Student: What is the target?

Tutor: It is a dual-specificity phosphatase from the Terrabacteria group, annotated as laforin, possibly a single domain of it.

Student: Here are the sequences.

Target: MDDASRILPTLFIGRAPATAADVAGLKRRGISAVLSLQTDDDLAALGLSWNRLEEWYRAAAIAAHRLPIDDWSAQAMIARLDQAVQALDRLLAAGHTVYLHCTAGVNRSPSVALGYLRQVKKEPLGRALRRITRSRPQAAPYPDVLGVLR

Starting binder: QKEEFYELYQEFMEALDEFLAEKKGAKGIDEETLKKFWEEFKKKNKGKSSLDMKKIKEYFEVFAEDYLE

Computed backbone of the complex, before any changes:
């Protein structure tokens, strides 16, 4: 996976894997768990299904988890933000190196990563945002998420 | 339309990175210097959507909180 950005020693964010080679690339980076924010509609638009992804993750010995959040909706993101941050925290606290992703790695997964840094790691919001955007310049947490986290 | 916003966002992030690199090692960038950066960014991007510029300003304000004296 050439489009995966390291945010913390054990946390990566980026675009959705779309091939078995992408999943193998995640394994080579030391990823042991994935938290996918993609909906079934997101997967179908890419010609994928969760069952097929699960086969690739199983073959790579990567624990696969989902928390679907509708694309292009800051409201949907805000409604599930706390739940997503908690799911991420559980995986990291369990000792996983986690790949947190959505489809493009631009809005949804950066929003959850920002929430994690702010709410769990207790970083000042500006520092948390800089940490994300220095590693992934295309990352743009939803502006409404910035408001909620201030 | 979305592509225009993200192109503007990338231009902002590049401009910000260049600005911060020029100030490396300096803490407490004063408010006047940050304001000048933002005003020059706005000037360079006259004609862009006012809504898009408001969104970019939200990111700028969050970043600026870490550098203000």
């Amino acid at each position: 996976m050439d489009d995966a950005s390291r945010i913390l020693p054990t946390l990566f964010i980026g675009r959705a894997p779309a091939t078995a080679a992408d999943v193998a690339g995640l394994k080579r980076r030391g990823i042991s768990a994935v938290l996918s924010l993609q909906t079934d509609d997101d997967l179908a638009a890419l010609g994928l299904s969760w069952n097929r992804l699960e086969e690739w993750y199983r073959a790579a010995a990567i624990a696969a988890h989902r928390l679907p959040i509708d694309d292009w909706s800051a409201q949907a993101m805000i409604a599930r933000l706390d739940q997503a941050v908690q799911a991420l925290d559980r995986l990291l606290a369990a000792g996983h190196t986690v790949y947190l992703h959505c489809t493009a790695g631009v809005n949804r997964s950066p929003s959850v990563a920002l929430g994690y840094l702010r709410q769990v790691k207790k970083e000042p919001l500006g520092r948390a945002l800089r940490r994300i955007t220095r590693s992934r310049p295309q990352a743009a947490p939803y502006p409404d998420v910035l408001g909620v986290l201030r | 339309q979305k592509e225009e916003f993200y192109e503007l966002y990338q231009e902002f992030m590049e401009a910000l990175d260049e600005f911060l690199a020029e100030k490396k090692g300096a803490k407490g960038i004063d408010e006047e210097t940050l304001k000048k950066f933002w005003e020059e960014f706005k000037k360079k991007n006259k004609g862009k959507s006012s809504l898009d510029m408001k969104k970019i300003k939200e990111y700028f304000e969050v970043f600026a909180e870490d550098y203000l004296e």

Where does the binder sit?

Tutor: Its first helix lies against target loops carrying W72, V106, N107 and P137 to A140. Its third covers the target's helical stretch from L125 to T133, plus P143, L146 and nearby R150. All structures and effects on binding here are computed, not measured.

Student: Taking the starting binder as the baseline, what does Q10L do?

Tutor: Predicted binding is weaker. Binder Q10, in the first helix, hydrogen-bonds to the backbone of target P137. Leucine cannot do that, though the mutant's placement is too uncertain to confirm the cause.

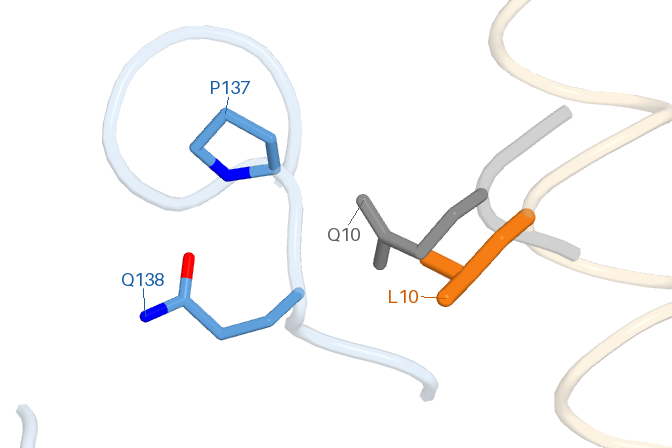
Q10L near target P137 and Q138, with the old side chain gray, the new one orange and target residues blue. Throughout, dashed lines are the polar contacts of just the one model drawn; a bond that most other predictions lack is treated as absent in the text.

Student: And Y9M, next door?

Tutor: That brings a large predicted loss. The tyrosine rests on target A139 and A140 and hydrogen-bonds to the A139 backbone. Methionine has neither ring nor hydroxyl, and no reliable complex emerges.

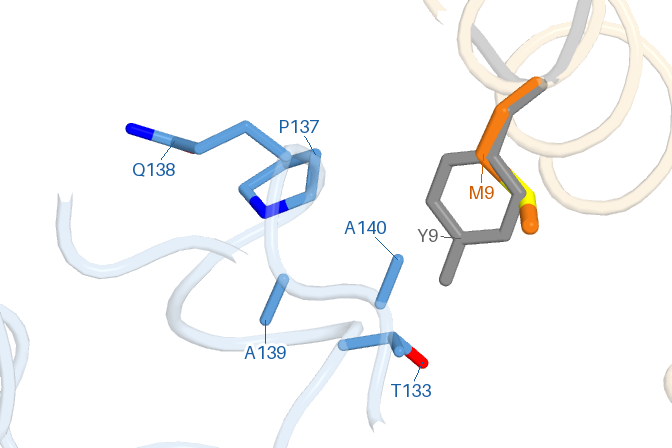
Y9M overlaid on the earlier pose, beside target T133 and P137 to A140.

Student: What about V62P in the third helix?

Tutor: Predicted affinity is far lower. Valine nestles among target L125, L129 and L146. The mutant has no dependable pose; proline, lacking a backbone NH, probably disrupts the helix.

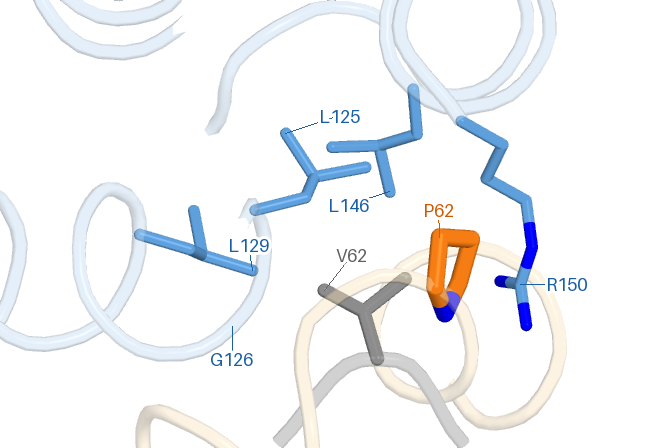
V62P overlaid on the earlier pose, near target L125, L129 and L146.

Student: How does F63Y fare?

Tutor: Predicted binding is much weaker. F63 lies against target L129, R130 and T133. The added hydroxyl may be crowded or buried without a partner, but the mutant cannot be placed well enough to tell.

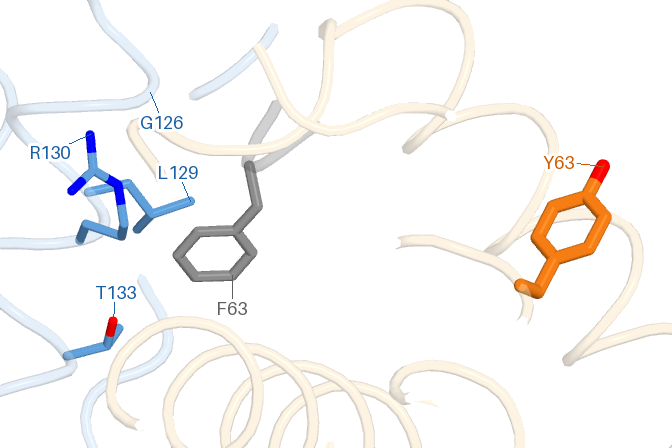
F63Y overlaid on the earlier pose, near target L129, R130 and T133.

Student: And D66P?

Tutor: It gives a large predicted loss. The aspartate sits against target G126 and R127. With proline the binding mode is unresolved, plausibly because the third helix is distorted.

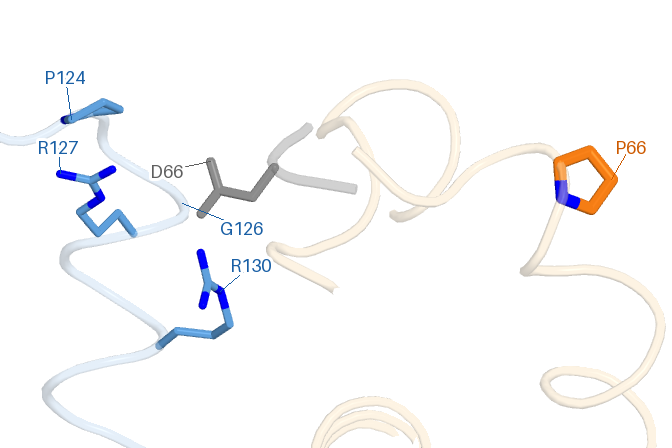
D66P overlaid on the earlier pose, near target G126 and R127.

Student: What does Y9W do?

Tutor: Predicted affinity falls sharply, and the docking is uncertain. Tryptophan is aromatic, but bulkier and differently shaped, so it probably cannot reproduce tyrosine's bond to the target's A139 backbone.

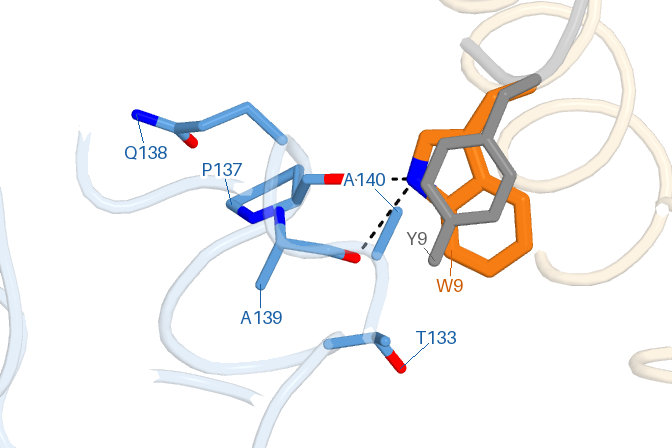
Y9W beside target T133 and P137 to A140.

Student: What happens with Y59R?

Tutor: Predicted binding is far weaker. This third-helix tyrosine covers target A140, P143 and L146 and hydrogen-bonds to the P141 backbone. A flexible, charged arginine likely suits that nonpolar surface poorly, and no trustworthy pose appears.

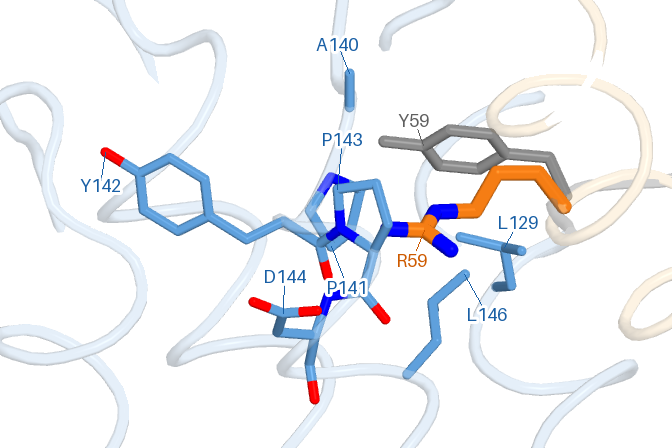
Y59R overlaid on the earlier pose, near target A140, P141, P143 and L146.

Student: How about Q10K?

Tutor: It is a predicted loss. The bond to target P137 goes, and lysine finds no lasting partner. Binder Y59 also leaves target A140, while a new salt bridge from binder E61 to target R150 apparently fails to compensate.

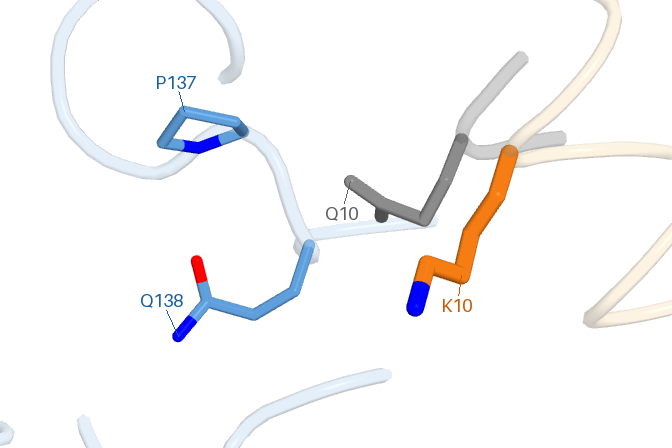
Q10K near target P137 and Q138.

Student: And D66Y?

Tutor: The predicted gain is large, and this mutant becomes the baseline. Tyrosine keeps target G126 and R127 and reaches P124 too, probably because a broad ring covers that surface better. Target R130 also changes partners, leaving binder Y67 for a salt bridge with D17 and packing with L20.

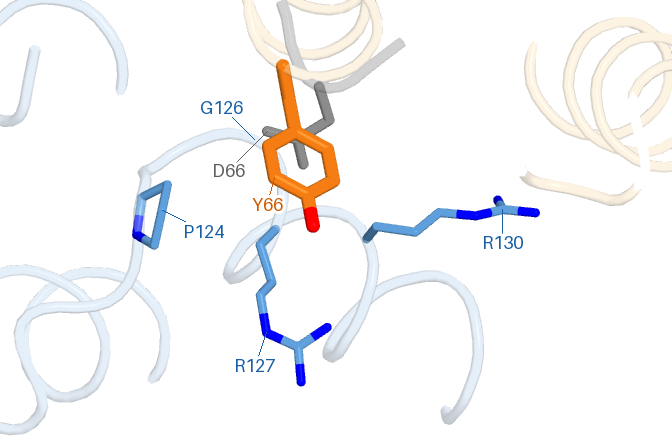
D66Y near target P124, G126, R127 and R130.

Student: What does Y6S do to that baseline?

Tutor: Predicted affinity is much lower. In the first helix, Y6 leans on target V106 and hydrogen-bonds to N107; serine seems too short for either. The binder's L20 and Y66 also lose contact with target R130 and P124, respectively.

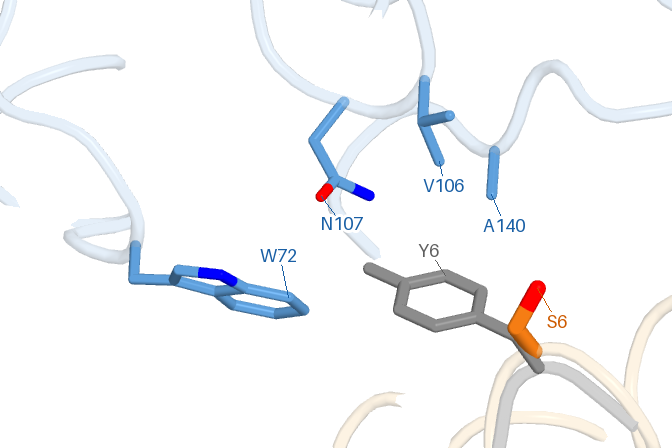
Y6S near target W72, V106, N107 and A140.

Student: And D17M, further along that helix?

Tutor: A large predicted loss follows, with no credible pose. Methionine gives up the salt bridge to target R130 and offers no strong polar interaction in its place, which may be the reason.

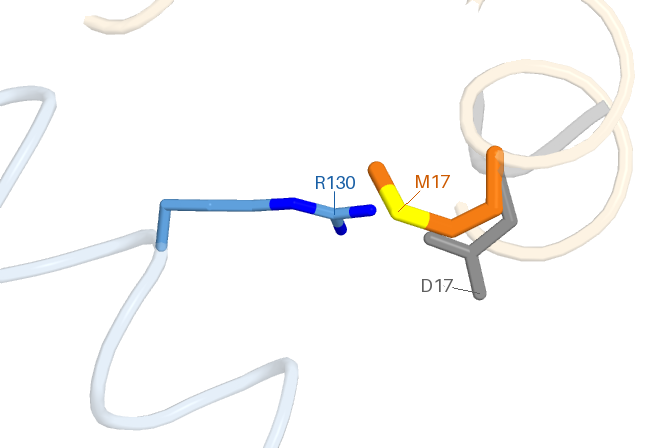
D17M overlaid on the earlier pose, near target R130.

Student: What about Y59I?

Tutor: Predicted binding is much weaker. Isoleucine keeps target L146 but loses P143 and the P141 backbone bond. The first helix shifts too: binder F5 and Y6 gain some packing, but Y6 leaves target V106 and Y9 leaves A139. Hydrophobicity alone seems insufficient at 59.

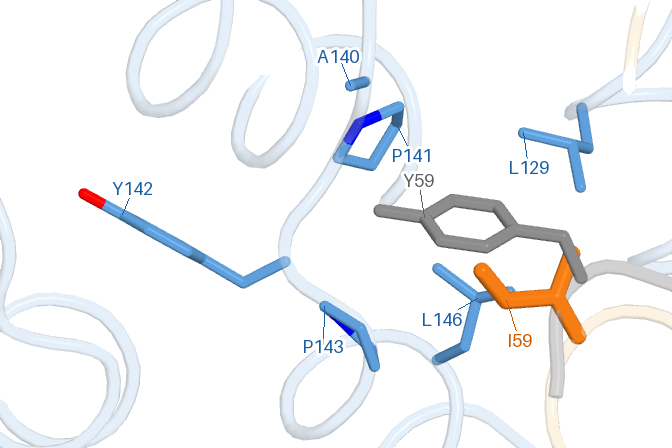
Y59I near target P141, P143 and L146.

Student: How does Y67L fare?

Tutor: Predicted affinity is about the same. Binder Y67 now only grazes target R130, and leucine makes no consistent contact, so there is probably little to lose. The L20 and Y66 contacts with target R130 and P124 lapse without evident cost. The baseline stays.

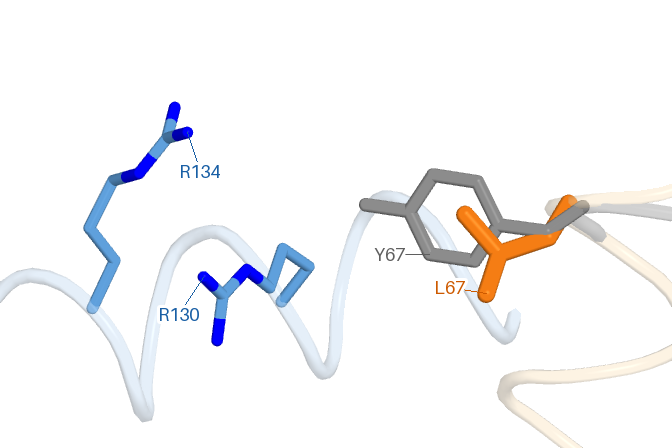
Y67L near target R130 and R134.

Student: And Q10H?

Tutor: Predicted binding is essentially unchanged, so it is not kept. In this baseline, glutamine and histidine both merely brush target P137 and Q138, while the mutant's E58 moves from target D144 onto P143. The contacts do not settle why histidine is tolerated when leucine and lysine, on the earlier baseline, are not.

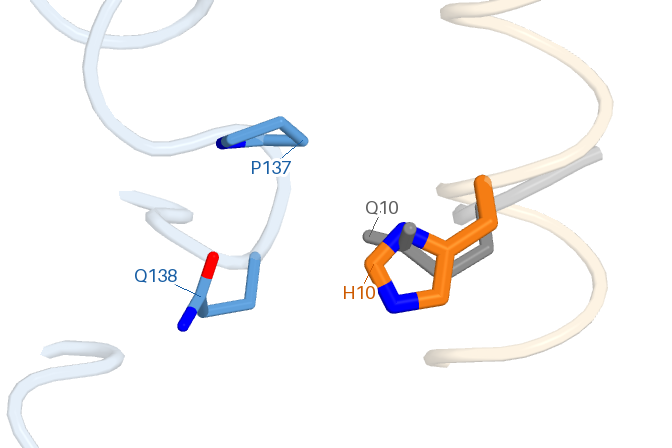
Q10H near target P137 and Q138.

Student: What does E58I do?

Tutor: Predicted affinity is higher, making this the new baseline. The third-helix glutamate lies close to target D144, negative beside negative. Isoleucine removes that likely repulsion and settles on target P143 and L146, while binder V62 picks up R150. Both charge relief and packing may contribute.

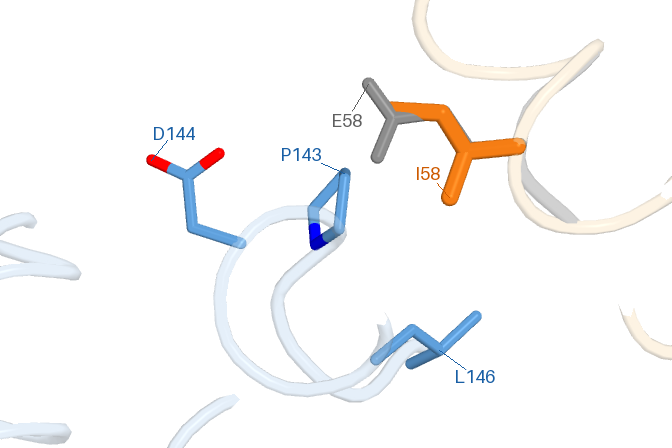
E58I near target P143, D144 and L146.

Student: And the reversal, Y66D?

Tutor: Predicted binding is weaker. Aspartate keeps target G126 and R127 but not P124, supporting the idea that the ring's broader coverage helps.

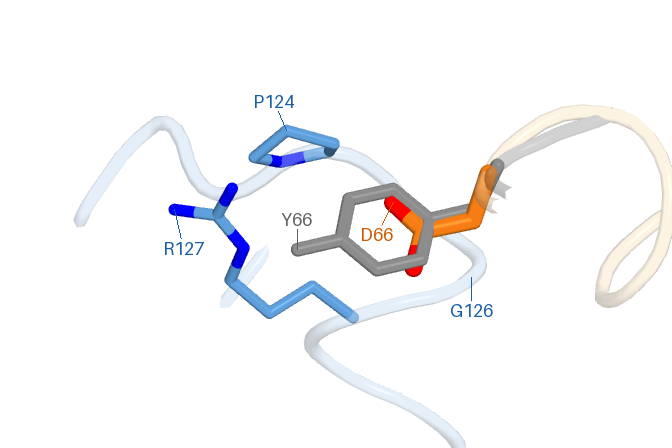
Y66D near target P124, G126 and R127.

Student: What about Y9M on the current baseline?

Tutor: Again the predicted loss is large. Methionine loses target A139 and only skims A140. New packing by binder F5, Y6 and Y59 apparently cannot replace tyrosine's fit and backbone bond.

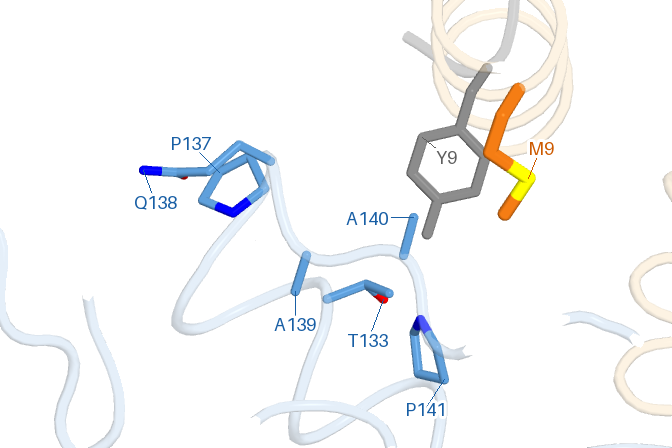
Y9M beside target T133 and P137 to P141.

Student: How does D17Y fare?

Tutor: Predicted affinity holds about level, so the baseline stands. The salt bridge to target R130 goes, but tyrosine hydrogen-bonds to T133 and lies against T133 and R134, while binder Y67 bonds to R130. These contacts plausibly compensate.

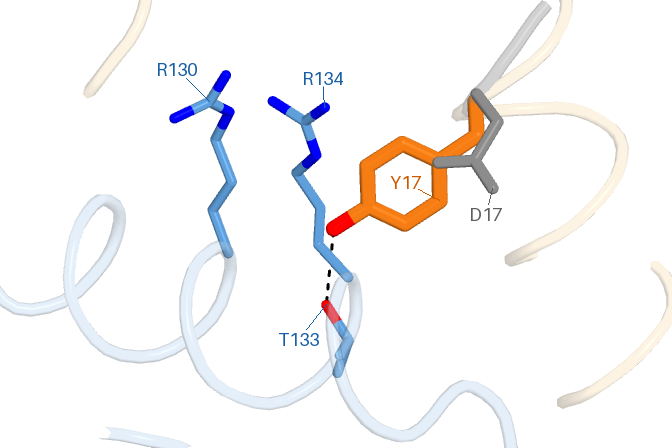
D17Y near target R130, T133 and R134.

Student: And D17E?

Tutor: There is no real predicted change, and D17 stays. Glutamate preserves the salt bridge with target R130, so the extra length seems harmless.

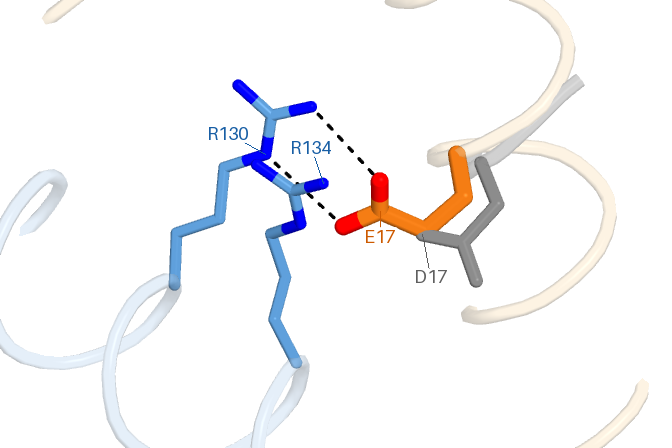
D17E near target R130 and R134.

Student: Which design is best overall?

Tutor: The one carrying D66Y and E58I, with a confidently modelled interface and much stronger predicted binding than the start.

Final binder: QKEEFYELYQEFMEALDEFLAEKKGAKGIDEETLKKFWEEFKKKNKGKSSLDMKKIKIYFEVFAEYYLE

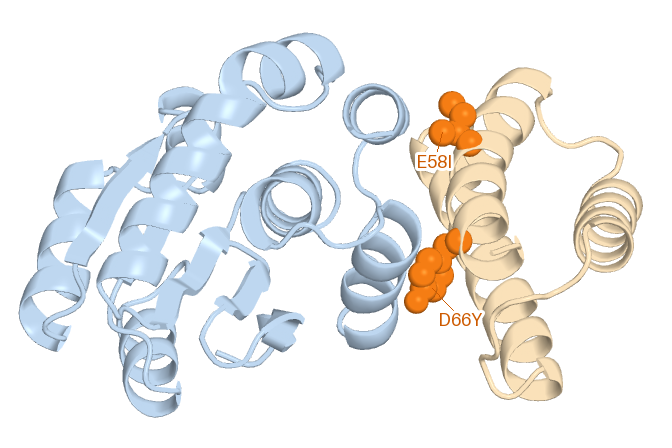
The final complex, with the target pale blue, the binder pale orange and side chains differing from the start as orange spheres.

Student: So what does this target want from a binder?

Tutor: The predictions favor tyrosines at binder positions 6, 9 and 59, pairing ring packing with hydrogen bonds to target N107 and the A139 and P141 backbones. They favor nonpolar I58, V62 and F63 over the target's P143, L146 and L129 patch, and Y66 across P124, G126 and R127. Position 17 does best with a polar partner, through an acid facing target R130 or a tyrosine reaching T133. Position 10 accepts glutamine or histidine, and 67 tolerates leucine.

They disfavor replacing the key tyrosines, proline in the third helix, a hydroxyl at 63, methionine at 17, leucine or lysine at 10, and an acid at 58 beside target D144.